# Designing a minibinder against the toxin Doc

The binder covers a patch of Doc built from several helices and loops, with aromatic and aliphatic side chains in the middle and charged ones around the edge. It is a 68-residue minibinder that makes most of its contacts through helix 4.

Target sequence: MTHYLTLPEVLNLAERLRTSEVRDYGLLDSALARPQSSVFGQDAYPDIWEKAAALMESLARNHGLVDGNKRIAWYATWVFLHMNGHPLDAAFDVDEAERFVLDVCQGALDVPKIAAQLPKFAR

Starting binder: MKKEEFARILSENGLIFSEEELSKIEAQIGEEGMDKIVEQIERRRAAGKSVNDMFFLELINIIDEADQ

Predicted structure:
Amino acid sequence: MTHYLTLPEVLNLAERLRTSEVRDYGLLDSALARPQSSVFGQDAYPDIWEKAAALMESLARNHGLVDGNKRIAWYATWVFLHMNGHPLDAAFDVDEAERFVLDVCQGALDVPKIAAQLPKFAR
Amino acid sequence: MKKEEFARILSENGLIFSEEELSKIEAQIGEEGMDKIVEQIERRRAAGKSVNDMFFLELINIIDEADQ
């Protein structure tokens, strides 16, 4: 069973990240719903890494927060992955992570490419 | 290095944490771990790179592990 982040949970995470001012609650909610999307009655993102990638892309690019959309995209994605058995490696390469997150925010990576890269940071 | 020196270096780079948060970081990674983080910050600055959100998030992750 996949555990998904709720809007109250992501608002608590944003507060922890010092970036809790919301620009558009609907855009946040939409980003949180995306991993659960179905197409013709089937999961749009059946793989846990694709679910995480869809979440990350939407948080990074929907701009639901006034500021800190990059922070919440990375952090909430790894909270989601941790809840589903894939904790972040605390010794992750900061330079690689920065490059990756910027690419996601800029739209340089699609969901399959994001999903392929996320495991590099897992424990 | 000591926690107080670590906190000063973080604050000079725009990374502000409470005393409770700094104590959790110290407890989790020790003086050697704090030395390594400062070395990373110094290497990036020597290469003309800014300290960024990912350093903040690395420290948040350390605090999260202390809370588990």

All structures here are modeled, and every effect on binding is a prediction drawn from them, not a measurement. Substitutions are always in the binder, and each variant is compared with the parent sequence, the best design up to that point.

## Helix 4 and its surroundings

If we introduce F56R+D64G, should we expect the binder to improve? In helix 4, F56 lies against target L17, R18 and R71, while D64 forms a salt bridge with target R16 and a hydrogen bond with target Y75.

Result: No, expect a decline. The variant cannot be placed reliably on the target. Arginine may be repelled by the target's arginines, and glycine has no side chain to pair with target R16.

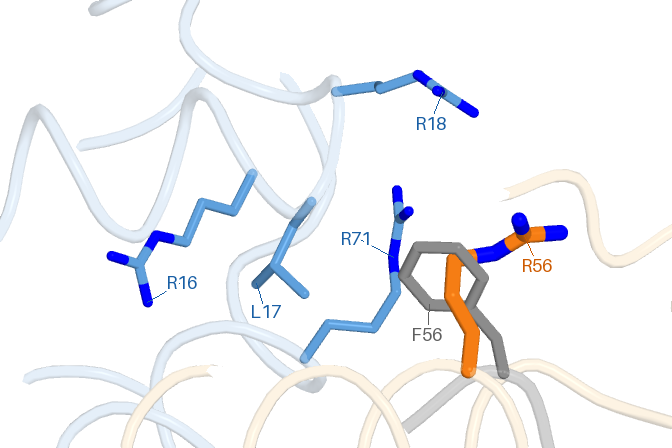
F56R beside target R16, L17, R18 and R71, with the old side chain gray, the new one orange and target residues blue. The close-ups each come from a single predicted structure, whose polar contacts are dashed; the text counts only contacts that most of the models share.

Good or bad for binding: I16V+M34F+E58M? Binder I16, in a loop, grazes target R18; M34, in helix 3, makes no lasting contact; and E58, in helix 4, rests on target F92 and V94.

Result: Good, as predicted, and this becomes the parent sequence. Binder V16 makes a backbone hydrogen bond to target R18, F34 has no steady partner, and M58 keeps both neighbors. Methionine plausibly suits that nonpolar spot better than a carboxylate, though no substitution is isolated.

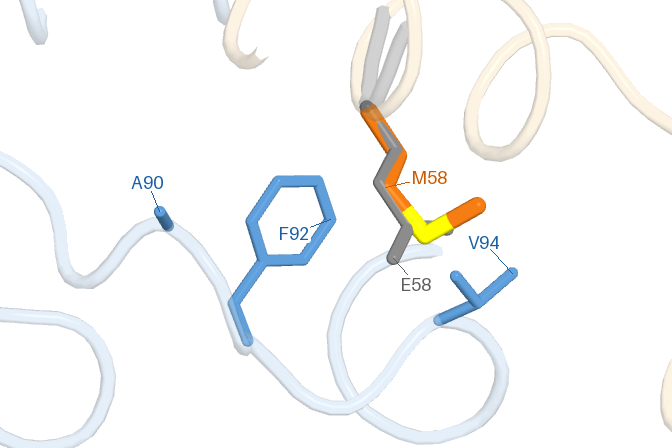
E58M with target A90, F92 and V94.

With F17D+R44N+I60E, is binding tightened or loosened? Binder F17, in a loop, brushes target R18; R44, in helix 3, forms salt bridges with target D95 and E98; and I60, in helix 4, leans on target Y75.

Result: Greatly loosened, by the look of the prediction. No dependable pose emerges. Removing the bridging arginine and putting charge in place of two hydrophobic residues could each contribute.

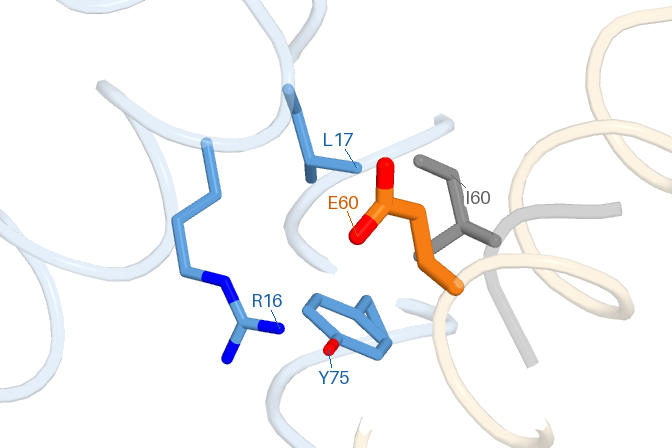
I60E with target R16, L17 and Y75.

## The pocket around binder position 54

Would M54F+D64E+E65L likely compromise the binder's hold? All lie in helix 4. M54 nestles among target W74, F92, A97, E98 and V101; D64 pairs with target R16 and Y75; and E65 forms a salt bridge with target R123.

Result: Yes, a weaker hold is predicted. F54 trades target F92 for V94, E64 keeps both polar bonds, and L65 meets target H82 but gives up the salt bridge. A rigid ring may fit the pocket less well than methionine, but the cause is not isolated.

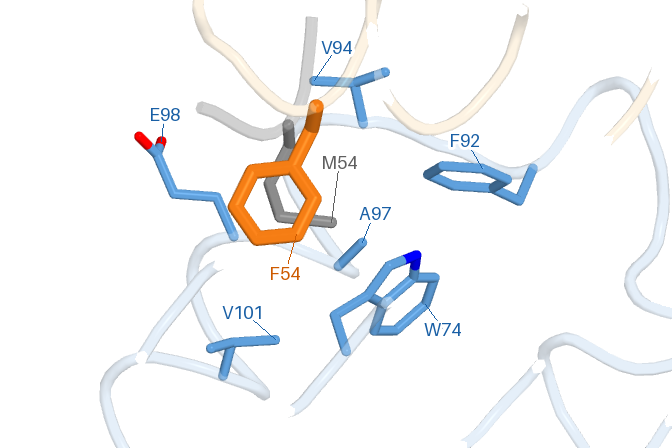
M54F among target W74, F92, V94, A97, E98 and V101.

Should the M54V variant bind worse than the parent sequence? Here only the methionine in that pocket changes.

Result: Yes, far worse in the prediction. V54 reaches only target V94, and binder N52 loses its hold on target E98. Valine is hydrophobic too, but probably too short to fill the space.

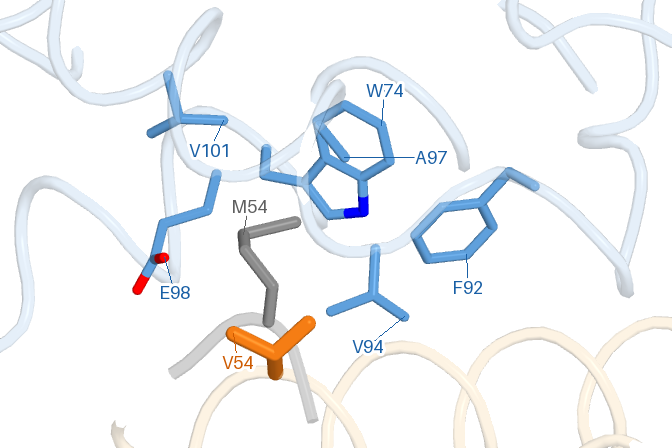
M54V among target W74, F92, V94, A97, E98 and V101.

If we introduce M54A+F56D+D64E, should we expect an improvement? M54 occupies the pocket, F56 covers target L17, R18 and R71, and D64 binds target R16 and Y75.

Result: No, expect a steep decline. A54 just skims target V94 and D56 hardly reaches target R18, while E64 keeps its bonds. Losing two large nonpolar side chains is the likely cost.

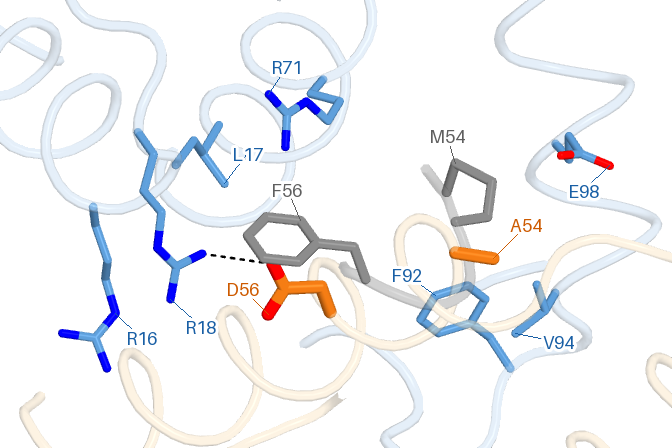
M54A+F56D with target R16, L17, R18, R71, F92, V94 and E98.

## The flanks of helix 4

Good or bad for binding: N52H+N61V? N52, in the loop before helix 4, touches and hydrogen-bonds to target E98, and N61, within the helix, sits against target L88.

Result: Neither, according to the prediction, so the parent sequence stays. H52 has no stable partner, while V61 touches target Y75, W78 and L88. Binder Q40 gains hydrogen bonds to the target backbone, but M54 leaves target F92, so gains and losses may cancel.

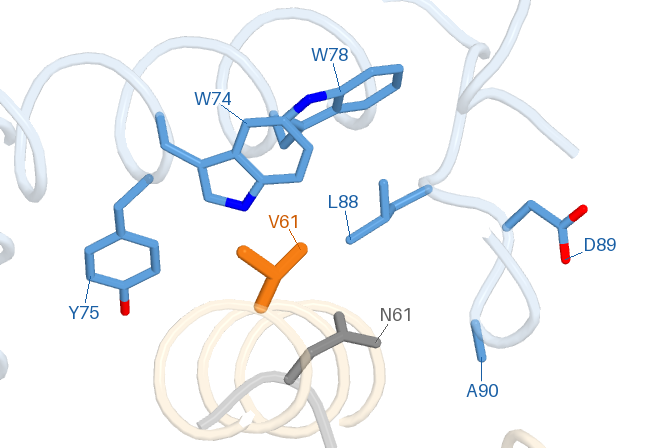
N61V with target W74, Y75, W78, L88, D89 and A90.

With F56Y+N61Q+D64N, is binding tightened or loosened? F56 lies on target L17, R18 and R71, N61 on target L88, and D64 bonds to target R16 and Y75.

Result: Seemingly neither in the model, and the variant is not kept. Y56 stays on target L17 and hydrogen-bonds to the backbone of target R16. Q61 hydrogen-bonds to target W74 and touches Y75 and L88. N64 retains only a hydrogen bond to target R16, so the new bonds may be offsetting the lost salt bridge.

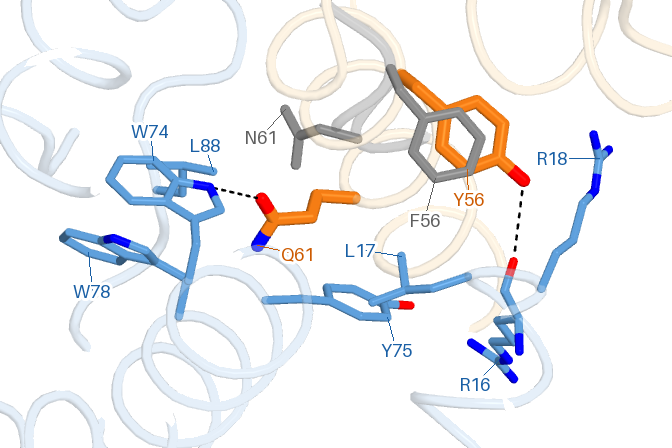
F56Y+N61Q with target R16, L17, R18, W74, Y75, W78 and L88.

Would N52D+D64V likely compromise the binder's hold? N52 hydrogen-bonds to target E98, and D64 engages target R16 and Y75.

Result: Yes, the hold is expected to weaken. The binder shifts, D52 brings its negative charge near target E98, and V64 finds no lasting contact. Repulsion and the missing salt bridge may both matter.

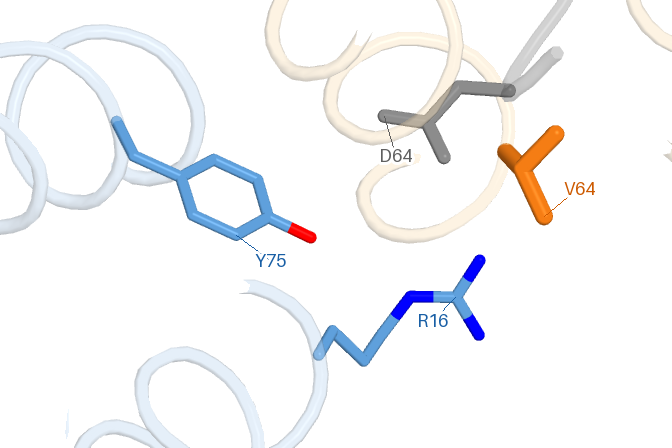
D64V with target R16 and Y75.

Should the D64G variant bind worse than the parent sequence? The aspartate that pairs with target R16 and Y75 is now changed alone.

Result: Yes, it is predicted to bind much worse. The pose moves, and G64 only grazes target Y75 and V79. The aspartate probably anchors this end of helix 4, and glycine may also destabilize the helix.

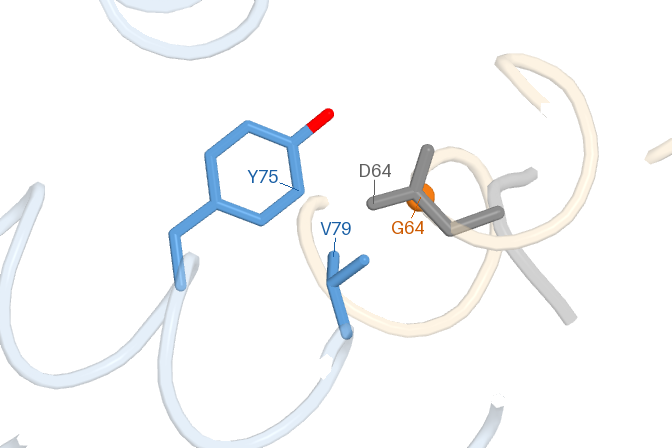
D64G with target Y75 and V79, the old binder laid onto the new pose.

## The central pocket and its charged rim

If we introduce M54I, should we expect the binder to improve? M54 spans target W74, F92, A97, E98 and V101.

Result: No, expect a decline, though a smaller one than with valine. I54 touches target F92, V94 and A97 but misses W74, E98 and V101. Isoleucine matches methionine in bulk, so the pocket seems to favor a long, flexible, unbranched chain.

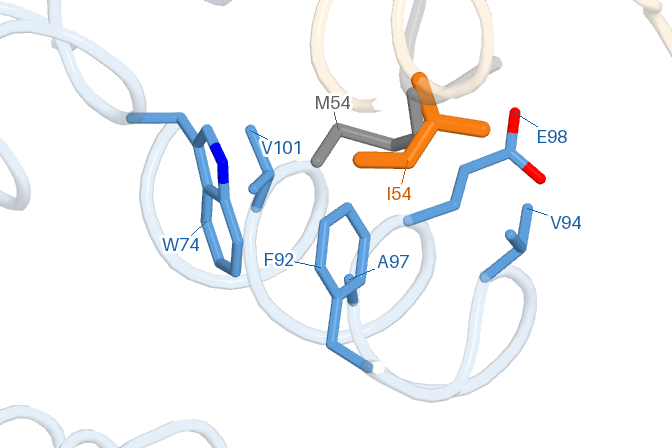
M54I among target W74, F92, V94, A97, E98 and V101.

Good or bad for binding: R44T+I60L+I63E? R44 bridges target D95 and E98, I60 rests on target Y75, and I63, also in helix 4, brushes target R16.

Result: Very bad, the prediction suggests. The model finds no convincing placement. Threonine cannot replace arginine's charge or reach, a plausible cause, though the other substitutions may share the blame.

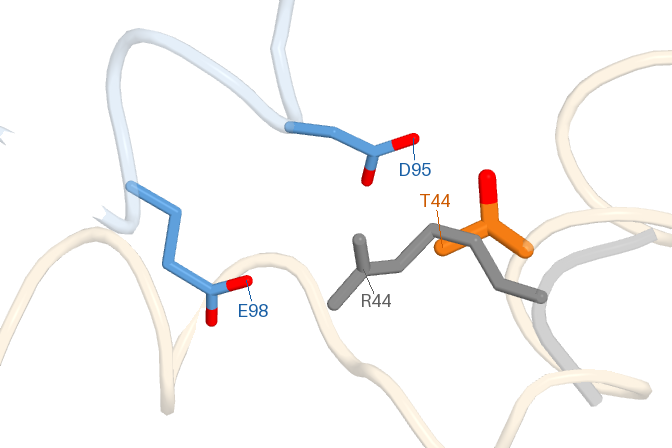
R44T with target D95 and E98, the variant laid onto the earlier design's pose.

With E65K, is binding tightened or loosened? E65, near the end of helix 4, forms a salt bridge with target R123.

Result: Seemingly neither in the prediction, so the parent sequence stands. K65 places a positive charge close to target R123 at no evident cost. This peripheral pair may be exposed enough for water to screen it.

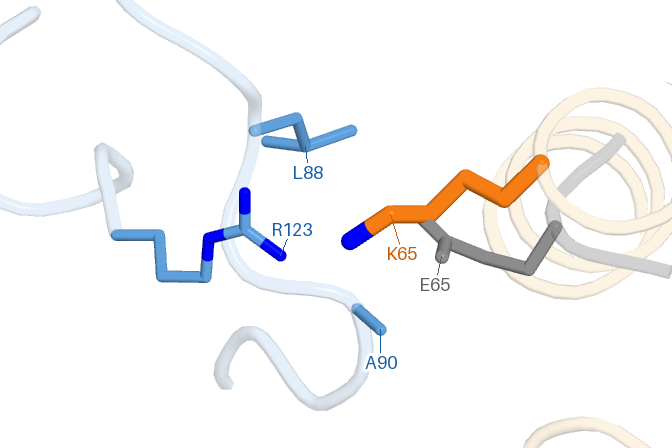
E65K with target L88, A90 and R123.

Would N52L+F56L likely compromise the binder's hold? N52 bonds to target E98, and F56 lies across target L17, R18 and R71.

Result: Unlikely; the predicted hold stays about the same, and the variant is set aside. L52 merely skims target R71, while L56 keeps all three neighbors. Leucine appears able to supply the nonpolar surface, and the bond to target E98 looks dispensable.

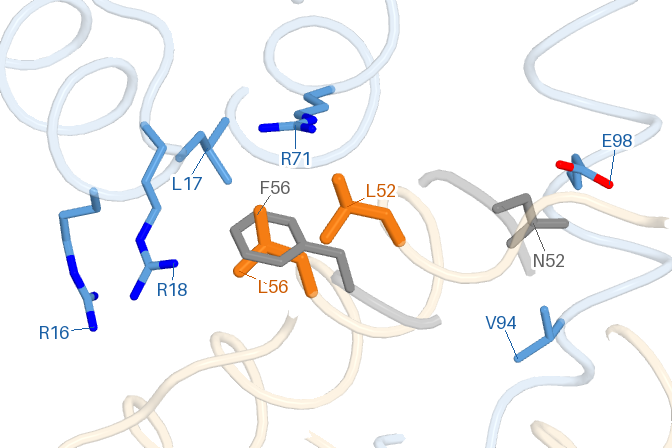
N52L+F56L with target R16, L17, R18, R71, V94 and E98.

## The binder's loops

Should the F17M+K49W variant bind worse than the parent sequence? Both are loop positions with only glancing contacts, binder F17 with target R18 and K49 with target D95.

Result: Yes, far worse by prediction, with no trustworthy pose. Such light contacts do not explain the drop; the binder's own fold may be disturbed.

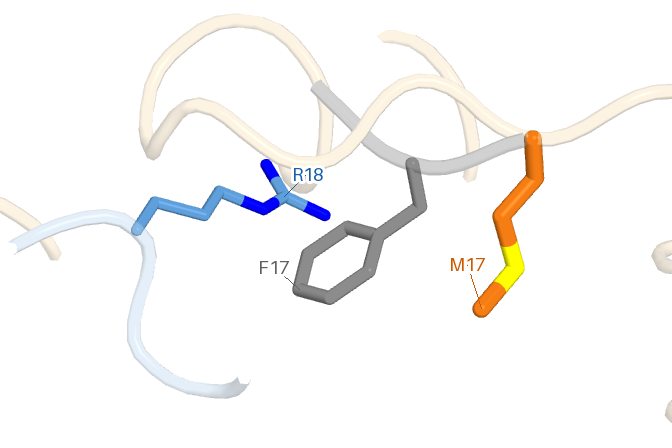
F17M with target R18, the variant laid onto the earlier design's pose.

If we introduce N52H alone, should we expect the binder to improve? N52 touches and hydrogen-bonds to target E98.

Result: Yes, improvement is expected, and this becomes the parent sequence. H52 makes no steady contact, but binder Q40 gains hydrogen bonds to the backbone of target F92 and V94. Those bonds also appear in poorer variants, so they do not fully explain the gain. Comparison with N52H+N61V suggests that valine cancels the benefit.

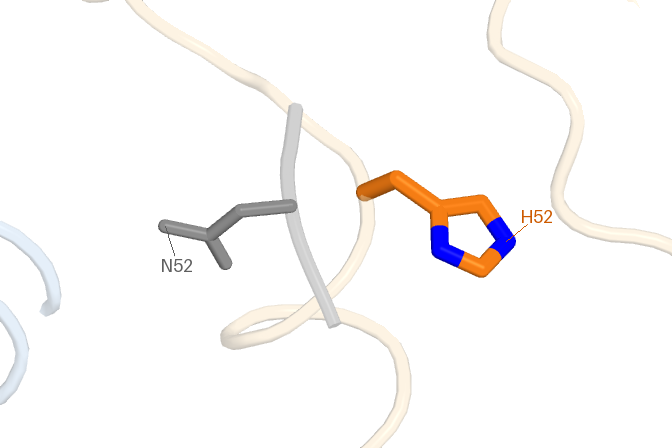
N52H, with the old binder laid onto the new pose and no target residue close enough to draw.

## Helix 3 and the surrounding surface

Good or bad for binding: Q40N+R44M+I63R? In helix 3, Q40 hydrogen-bonds to the backbone of target F92 and V94, while R44 touches target V94 and bridges D95 and E98. I63 grazes target R16.

Result: Very bad, as modeled, with no reliable placement. Asparagine may fall short of the backbone, methionine cannot form salt bridges, and R63 could repel target R16. Their shares cannot be separated.

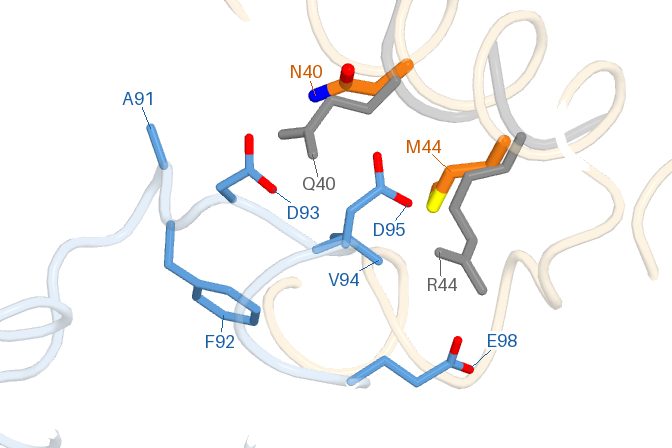
Q40N+R44M with target A91, F92, D93, V94, D95 and E98, the variant laid onto the earlier design's pose.

With S23D+F56Y, is binding tightened or loosened? S23, in helix 2, has no regular partner on the target, and F56 now rests only on target L17.

Result: Tightened, by the look of the model, giving a new parent sequence. D23 likewise has no steady contact. Y56 keeps target L17 and adds a hydrogen bond to the backbone of target R16. That hydroxyl is a plausible source of the gain, but S23D could help indirectly.

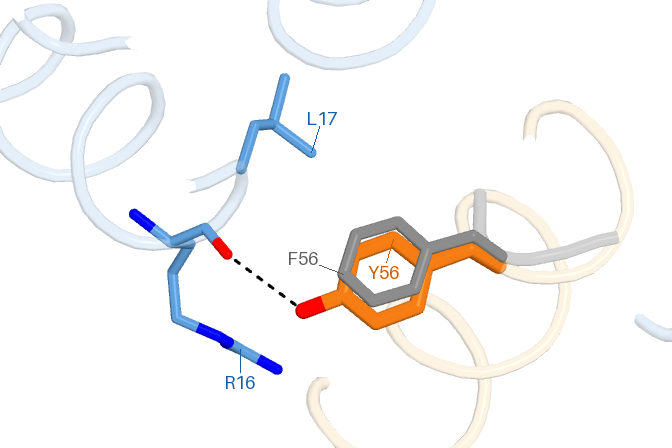
F56Y with target R16 and L17.

Would Q40F likely compromise the binder's hold? Q40 lies against target V94 and hydrogen-bonds to the backbone of target F92 and V94.

Result: Yes, a severe loss is predicted. F40 still touches target V94 but cannot make those bonds, and binder Y56 loses its contacts with target R16 and L17. The exposed target backbone seems to need a polar partner.

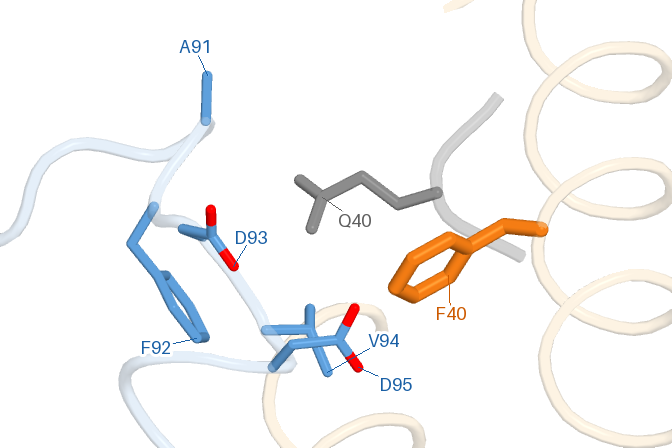
Q40F with target A91, F92, D93, V94 and D95.

## What this target wants from a binder

The best design carries I16V+S23D+M34F+N52H+F56Y+E58M. It has a confidently modeled interface and is predicted to bind far better than the starting binder.

Final binder: MKKEEFARILSENGLVFSEEELDKIEAQIGEEGFDKIVEQIERRRAAGKSVHDMFYLMLINIIDEADQ

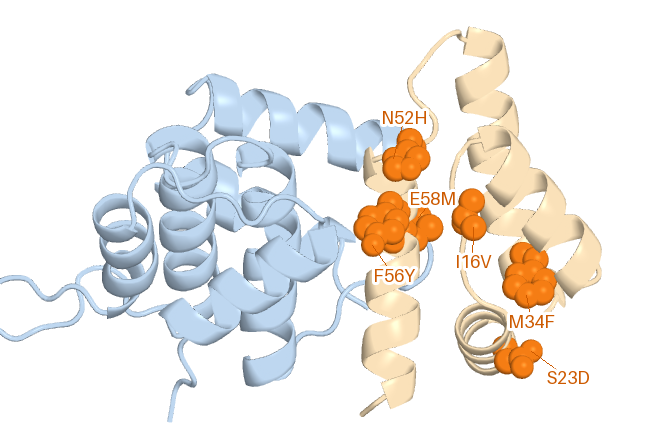
The whole final complex, with the target pale blue, the binder pale orange and side chains that differ from the start as orange spheres.

The predictions favor a nonpolar center on helix 4: methionine at binder position 54 reaching toward target W74, F92 and A97, supported by F55, L57, M58 and I60. At 56 they favor an uncharged side chain covering target L17, with tyrosine offering an extra backbone hydrogen bond.

Around that center, they favor polar anchors: binder D64 for target R16 and Y75, and Q40 for the backbone of target F92 and V94. R44, facing target D95 and E98, also looks worth keeping, although it is only ever replaced alongside other residues. Histidine is favored at 52 despite having no steady contact, while position 65 tolerates either charge.

The predictions argue against short or branched side chains at 54, glycine at 64 and phenylalanine at 40. On the weaker evidence of combined substitutions, they also discourage charge at 56 or 60 and replacing binder F17.